# Reading a minibinder interface on phosphoribosylpyrophosphate synthetase

The surface our binder covers on bacterial phosphoribosylpyrophosphate synthetase combines a stretch of strand, two helical patches and several loops. It offers nonpolar side chains to pack against, along with backbone groups and polar side chains that can form hydrogen bonds. All the structures and binding effects we discuss are computed predictions, and none has been measured.

Target sequence: MGKYTSLSEAINDLTKKGYTYNFNMKEEFIECAEQNCQLQPDEFNIDEKHRFQEMSDVDNESVLYAISSKDGKIKGLLVNAYGIYADYASFKLVQKLNRPER

Starting binder sequence: SYERLERAVEREFERFDYENASPRSKRIYRELKKHYEKLKRKGKRSQTFGVAVLEALKDIARAEKTGKEKYADEAEILLKFVASFFN

Structure prediction before any mutation:
């Protein structure tokens, strides 16, 4: 059982903690949704990672990442789908995002 | 792929029983659709946005099926989140 019971609960709490930017995953980097900013894998930290699985839809798993830039200027959220919804990403970006939680 | 996520979102919009839904769920549905169509018009592709819309649609469907207000509350949070894409 994870810390959050829903994606909504996690977003609400993490936004209050200052994760206010919205990230999108691109092939080799993440980018801010409406800003001109990009972070390479070595330019950000994953502060929290939370998995959500819909009980009635086994192919509908999502992961929420709370991300901070290493320069300390940007904190934001990335939501990514697993399985058939996943987009292509470079090996280095995939390895960064998929590493085990502690 | 993003294309499959897009189709899933659109299928969920189509499946929702709008005509019999509560006024609250109808409002959330309309606002979600407005934001979704705006993102498409801009030609933007975002898994973060798409997953949030999909989950909000599932939440209002659950609210209608169960009568539990918490699902509508969760959908409202996701709606606010997707709206922030355009700020």
């Amino acid at each position: 059982m994870g810390k959050y019971t829903s994606l909504s609960e996690a977003i609400n709490d993490l936004t209050k903690k200052g994760y206010t930017y919205n990230f999108n995953m691109k092939e080799e980097f993440i980018e801010c949704a409406e800003q001109n900013c990009q972070l390479q894998p070595d330019e950000f930290n994953i502060d929290e990672k939370h998995r959500f699985q819909e009980m009635s839809d086994v192919d509908n798993e999502s992961v929420l990442y709370a991300i901070s830039s290493k320069d300390g200027k940007i904190k934001g959220l990335l939501v990514n789908a697993y399985g058939i919804y996943a987009d292509y990403a470079s090996f280095k970006l995939v390895q960064k995002l998929n590493r085990p939680e502690r | 792929s993003y294309e499959r996520l897009e189709r899933a979102v659109e299928r969920e919009f189509e499946r929702f029983d709008y005509e019999n839904a509560s006024p609250r769920s109808k409002r959330i549905y309309r606002e979600l659709k407005k934001h979704y169509e705006k993102l498409k018009r801009k030609g933007k592709r975002s898994q973060t946005f798409g997953v949030a819309v999909l989950e909000a649609l599932k939440d209002i469907a659950r609210a209608e099926k169960t009568g539990k207000e918490k699902y509508a509350d969760e959908a409202e949070i996701l709606l606010k989140f997707v709206a922030s894409f355009f700020n």

The binder has 87 residues. Its first helix lies against target I84 and Y85, its third meets the strand around target V79, and its fourth covers target S8, I11 and N22. Every swap is made in the binder, and each trial builds on, and is compared with, the best design so far.

## Trial 1

Tighter or looser binding after L5→Y?

Prediction: Much looser. Binder L5, in the first helix, rests against target Y85. With tyrosine there, the binder cannot be placed reliably, perhaps because the larger, rigid ring does not fit where leucine does. We keep the starting design.

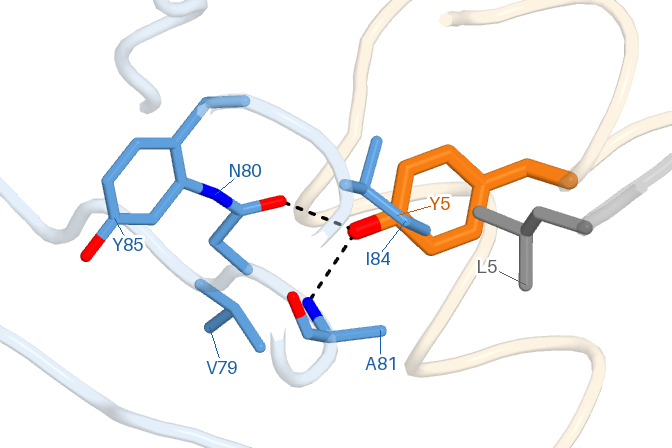
L5→Y is shown near target I84 and Y85, with the old side chain gray, the new one orange and target residues blue. In every panel, a dashed line is a polar contact in that particular model; the text follows the consensus of the predictions, so the two can differ.

## Trial 2

Good or bad for binding: E74→K?

Prediction: Bad. Binder E74, in the fourth helix, touches target S8 and hydrogen-bonds to it through its own backbone. Lysine keeps the touch but loses the bond, and the first helix loses packing against target Y85. The charge reversal may disturb how the binder sits, so E74 stays.

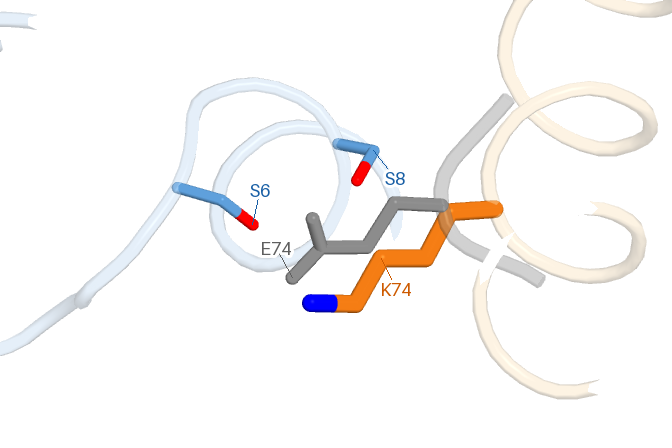
E74→K is shown beside target S6 and S8.

## Trial 3

Would you expect S1→N + L5→N to loosen this binder's hold on the target?

Prediction: Yes, it loosens greatly. Binder S1 makes backbone hydrogen bonds with target I84, Y85 and A86, while L5 packs against target Y85. The variant has no dependable bound arrangement. Losing leucine's nonpolar surface is a plausible cause, but we cannot separate the swaps, and both are dropped.

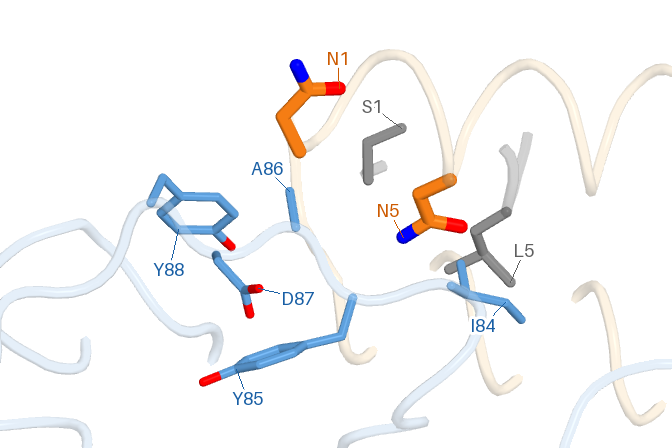
S1→N + L5→N is shown with target I84 through Y88.

## Trial 4

Does Q47→Y reduce binding to the target?

Prediction: Yes, it reduces it. Binder Q47, in the third helix, hydrogen-bonds to the backbone of target A81 and Y85. With tyrosine the binder's placement is uncertain, possibly because a ring cannot reproduce the bonds of a flexible amide. Q47 stays.

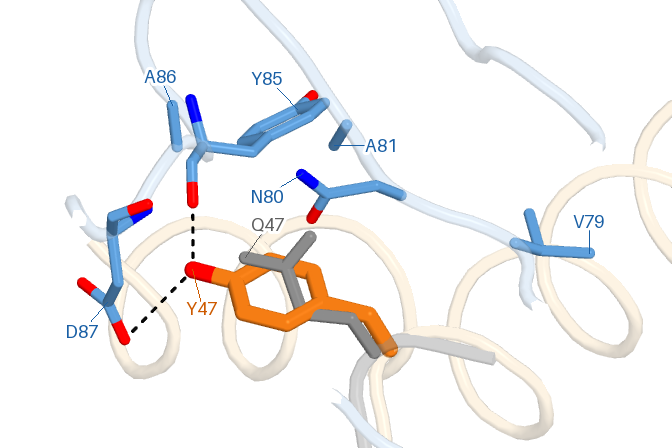
Q47→Y is shown near target V79, A81 and Y85.

## Trial 5

Is S84→N expected to be affinity-enhancing or affinity-reducing?

Prediction: Expected to be neither. Binder S84, in the fourth helix, hydrogen-bonds to target N22, whereas asparagine bonds to the backbone of target T20. The binder shifts, trading some contacts with target I84 and Y85 for others with Y82. The exchanges seem roughly to cancel, and we keep serine.

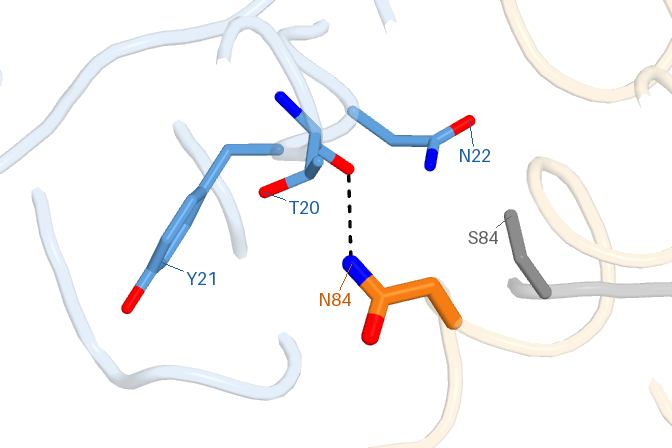
S84→N is shown with target T20, Y21 and N22.

## Trial 6

Tighter or looser binding after R4→M?

Prediction: Tighter. In the first helix, both side chains lie against target I84 and Y85, but uncharged methionine probably suits these largely nonpolar partners better. Elsewhere, binder R45 gains a salt bridge with target D87, and binder F85 reaches target N24. We carry M4 forward.

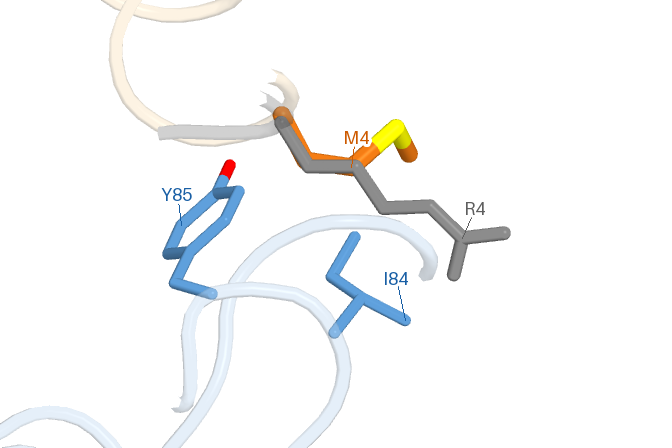
R4→M is shown beside target I84 and Y85.

## Trial 7

Good or bad for binding: S46→R + L78→F?

Prediction: Very bad. Binder S46, in a loop, hydrogen-bonds to target N24, and binder L78, in the fourth helix, sits against target L7 and S8. No convincing complex emerges after the swaps. Both add bulk, so either might crowd the interface. Neither is kept.

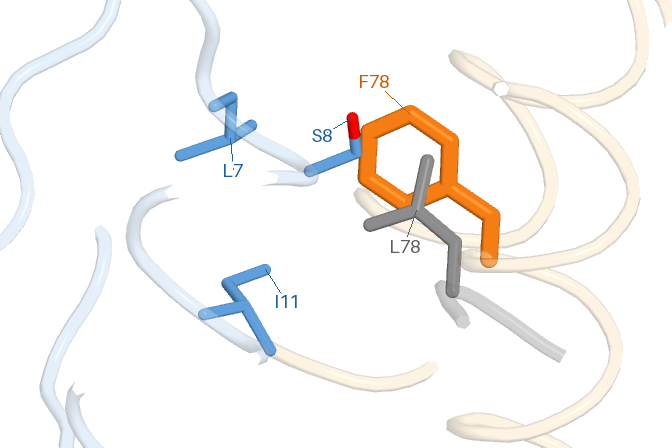
L78→F is shown with target L7, S8 and I11.

## Trial 8

Would you expect V51→I + E55→Q to loosen the binder's hold?

Prediction: No, it tightens it. Both positions lie in the third helix. Binder V51 touches target V79, while isoleucine, one carbon larger, also reaches target S62, N80 and A81. Binder E55 rests on target L7 but puts a negative charge near target E54, and neutral glutamine replaces that likely repulsion with a hydrogen bond. Either swap could explain the gain, and both go forward.

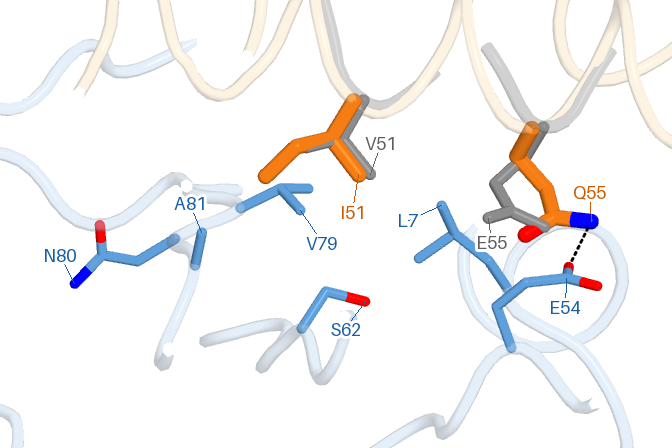
V51→I + E55→Q is shown with target E54, S62 and V79 through A81.

## Trial 9

Does F81→Y reduce binding to the target?

Prediction: Yes, sharply. Binder F81, in the fourth helix, packs against target I11 and N22. Tyrosine keeps both contacts and even adds a hydrogen bond to that asparagine, though binder R45 loses its links to target K26 and D87. The local contacts do not explain so large a drop, although partly burying a hydroxyl may carry a cost. F81 stays.

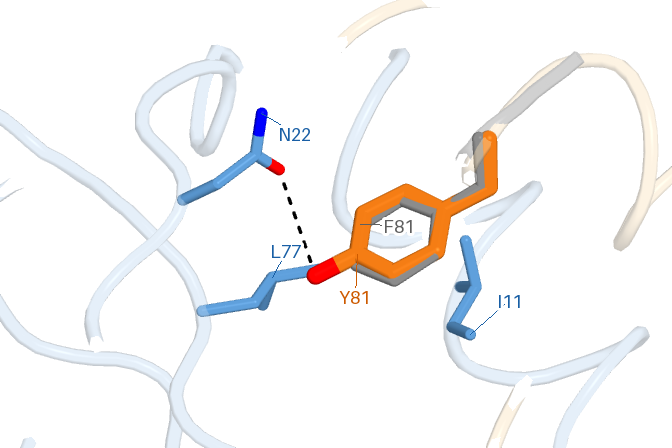
F81→Y is shown among target I11, N22 and L77.

## Trial 10

Is L78→V + F85→H expected to enhance or reduce affinity?

Prediction: Expected to reduce it greatly. In the fourth helix, binder L78 covers target L7 and S8, and binder F85 leans on target N22. The variant cannot be positioned with confidence. Both swaps remove nonpolar surface, which may weaken this helix's packing. We keep neither.

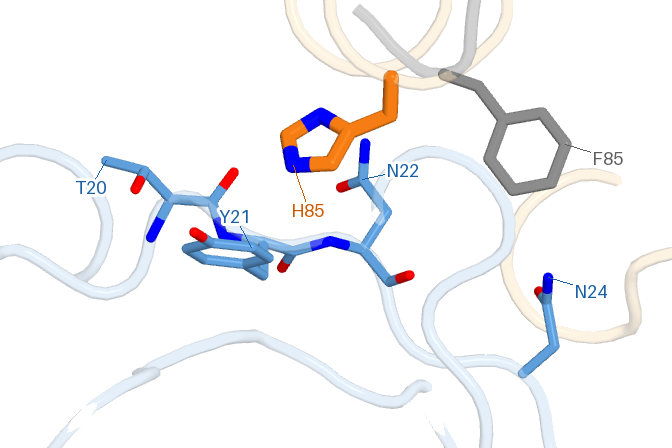
F85→H is shown near target N22 and N24, with the variant laid onto the earlier design's pose.

## Trial 11

Tighter or looser binding after I77→Y?

Prediction: Far looser. Binder I77, also in the fourth helix, fits against S8 and N12 on a target helix. Tyrosine leaves the bound arrangement unresolved, suggesting that its long ring is hard to accommodate between the helices. I77 stays.

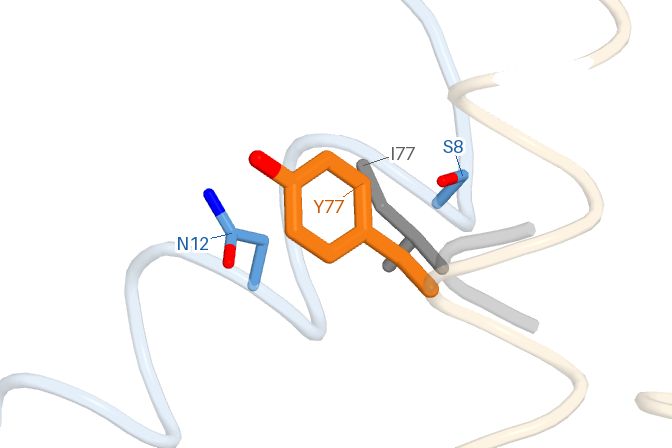
I77→Y is shown beside target S8 and N12.

## Trial 12

Good or bad for binding: T48→W + F86→Y?

Prediction: Very bad. Binder T48, in the third helix, hydrogen-bonds to the backbone of target F23 and V79 and packs against the latter. Binder F86, in a loop, only grazes target E34. No reliable complex results. Tryptophan in threonine's closely held spot is the likelier culprit, but the pair cannot prove it. Both are dropped.

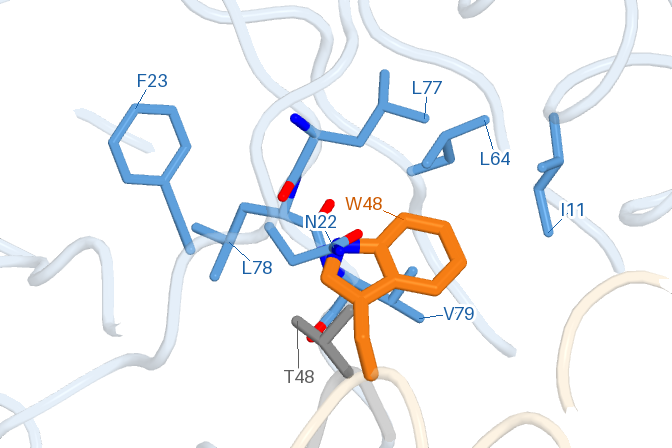
T48→W is shown among target N22, F23, L77 and V79.

## Trial 13

Would you expect Q55→L to loosen the binder's hold?

Prediction: Yes, it loosens greatly. Binder Q55 hydrogen-bonds to target E54, which leucine's side chain cannot do, and the variant finds no clear seat on the target. Being uncharged is apparently not enough here, and polarity seems to matter too. Q55 stays.

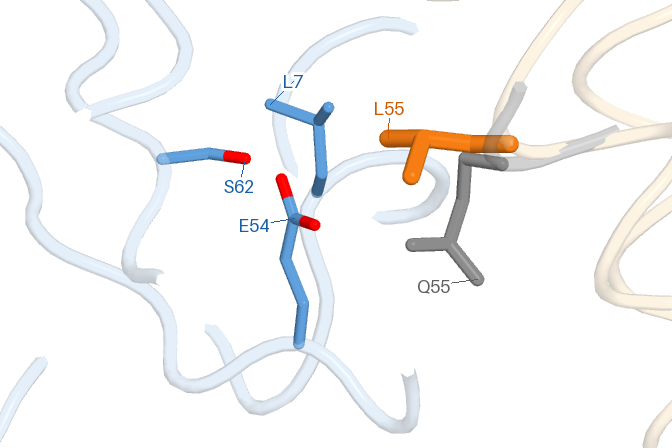
Q55→L is shown with target L7, E54 and S62.

## Trial 14

Does T48→N reduce binding to the target?

Prediction: No, it increases it. Threonine bonds to the backbone of target F23 and V79. Asparagine bonds to the backbone of target L77 and V79, and adds packing and a hydrogen bond with target N22. Its amide, both donor and acceptor, seems well suited to linking strand and loop. The binder shifts, so that its R45 and Q47 gain backbone bonds to target N24, while its M4 leaves target I84 and Y85. N48 joins the best design so far.

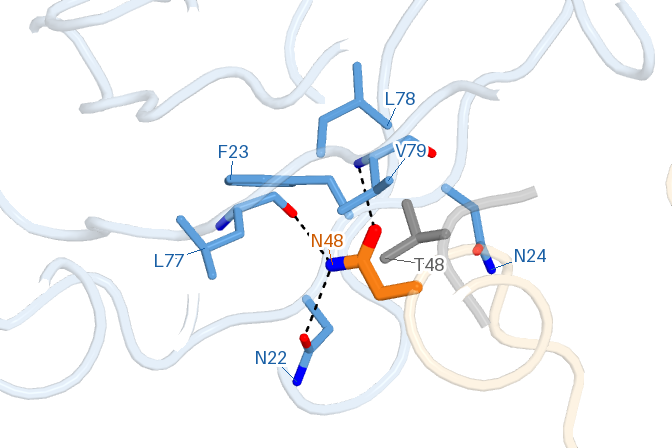
T48→N is shown with target N22, F23, L77 and V79.

## Trial 15

Is Q47→M + N48→M expected to be affinity-enhancing or affinity-reducing?

Prediction: Expected to be reducing. Between them, the two binder amides hydrogen-bond to target N22 and the backbone of target M25, L77 and V79. The methionines forfeit those bonds. Binder M48 packs widely, including against target I11, L64 and L77, but this apparently cannot repay the pair's losses. Both amides stay.

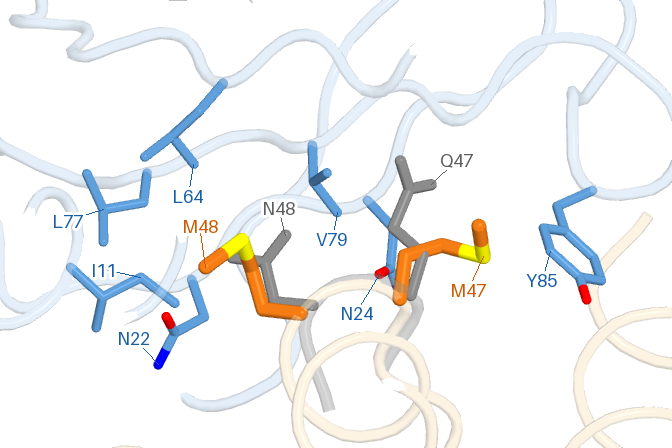
Q47→M + N48→M is shown with target N22, L77, V79 and Y85.

## Trial 16

Tighter or looser binding after S1→F?

Prediction: Much looser. At the binder's tip, S1 makes a backbone-to-backbone bond with target I84. Phenylalanine instead engages target Y88 through packing and a backbone bond, and binder L5 loses target Y85. The ring may draw the tip out of place. S1 stays.

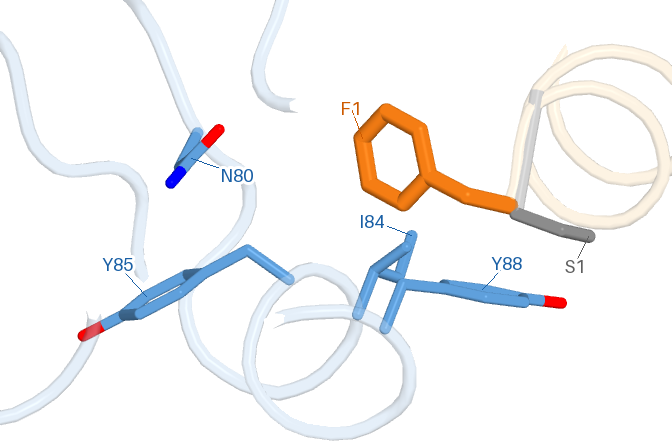
S1→F is shown near target I84, Y85 and Y88.

## Trial 17

Good or bad for binding: Q47→W?

Prediction: Very bad. Binder Q47 now touches target N24, M25, L78 and Y85, and hydrogen-bonds with target N24, M25 and V79. Tryptophan retains only the packing against target Y85. As with tyrosine earlier, a ring seems a poor substitute for this amide, so we keep Q47.

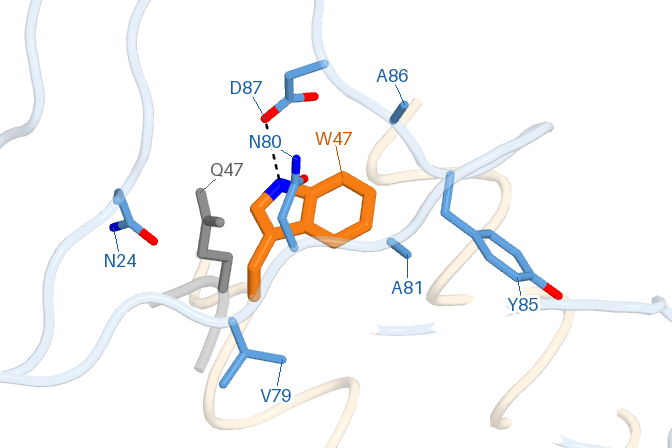
Q47→W is shown with target N24, V79 and Y85.

## Trial 18

Would you expect L78→H to loosen the binder's hold?

Prediction: Yes, it loosens. Binder L78 now touches target S8, and histidine reaches target L7 as well. However, binder I77 loses target N12, binder L5 loses target Y85, and one salt bridge goes as another appears. A polar ring may suit this spot less well than leucine, which stays.

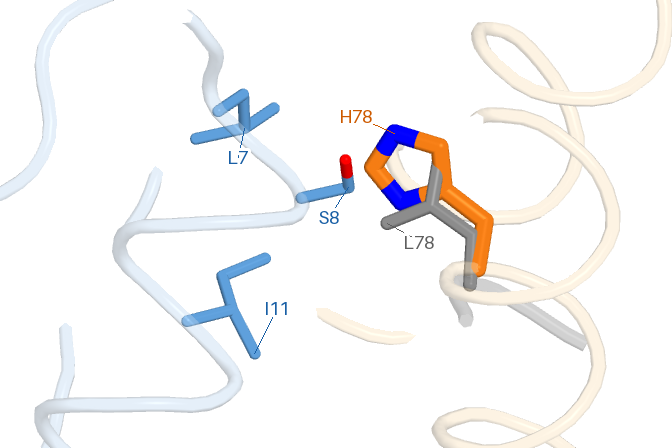
L78→H is shown beside target L7, S8 and I11.

## What the target wants from a binder

The best design overall carries R4→M + T48→N + V51→I + E55→Q. It is predicted to bind far better than the start, and its interface is modelled with confidence.

Final binder sequence: SYEMLERAVEREFERFDYENASPRSKRIYRELKKHYEKLKRKGKRSQNFGIAVLQALKDIARAEKTGKEKYADEAEILLKFVASFFN

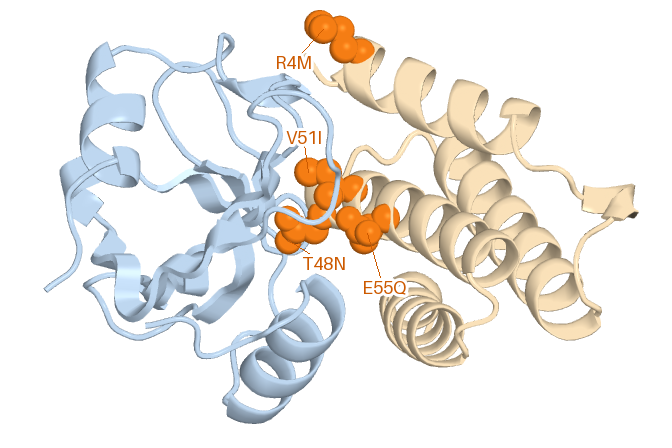
The whole final complex is shown with the target pale blue, the binder pale orange and the side chains that differ from the start as orange spheres.

In the binder's third helix, the predictions favor amides at positions 47 and 48, where they hydrogen-bond to the target's strand and neighboring loop. They also favor the pairing of isoleucine at 51, against target V79 through A81, with neutral, polar glutamine at 55.

Around that center, the predictions favor nonpolar packing: binder L5 against target I84 and Y85, and binder I77, L78 and F81 against the target helix bearing S8 and I11. Binder F85 covers target N22, though it is never tested alone. Small serine is preferred to phenylalanine at binder position 1, and methionine to arginine at 4, although methionine's contacts do not persist in the final model.

The predictions argue against aromatic rings at binder positions 1, 5, 47 and 77, leucine at 55, lysine at 74, histidine at 78 and an added hydroxyl at 81. An extra contact is not enough by itself: the favored side chains match the chemistry of the target surface beneath them.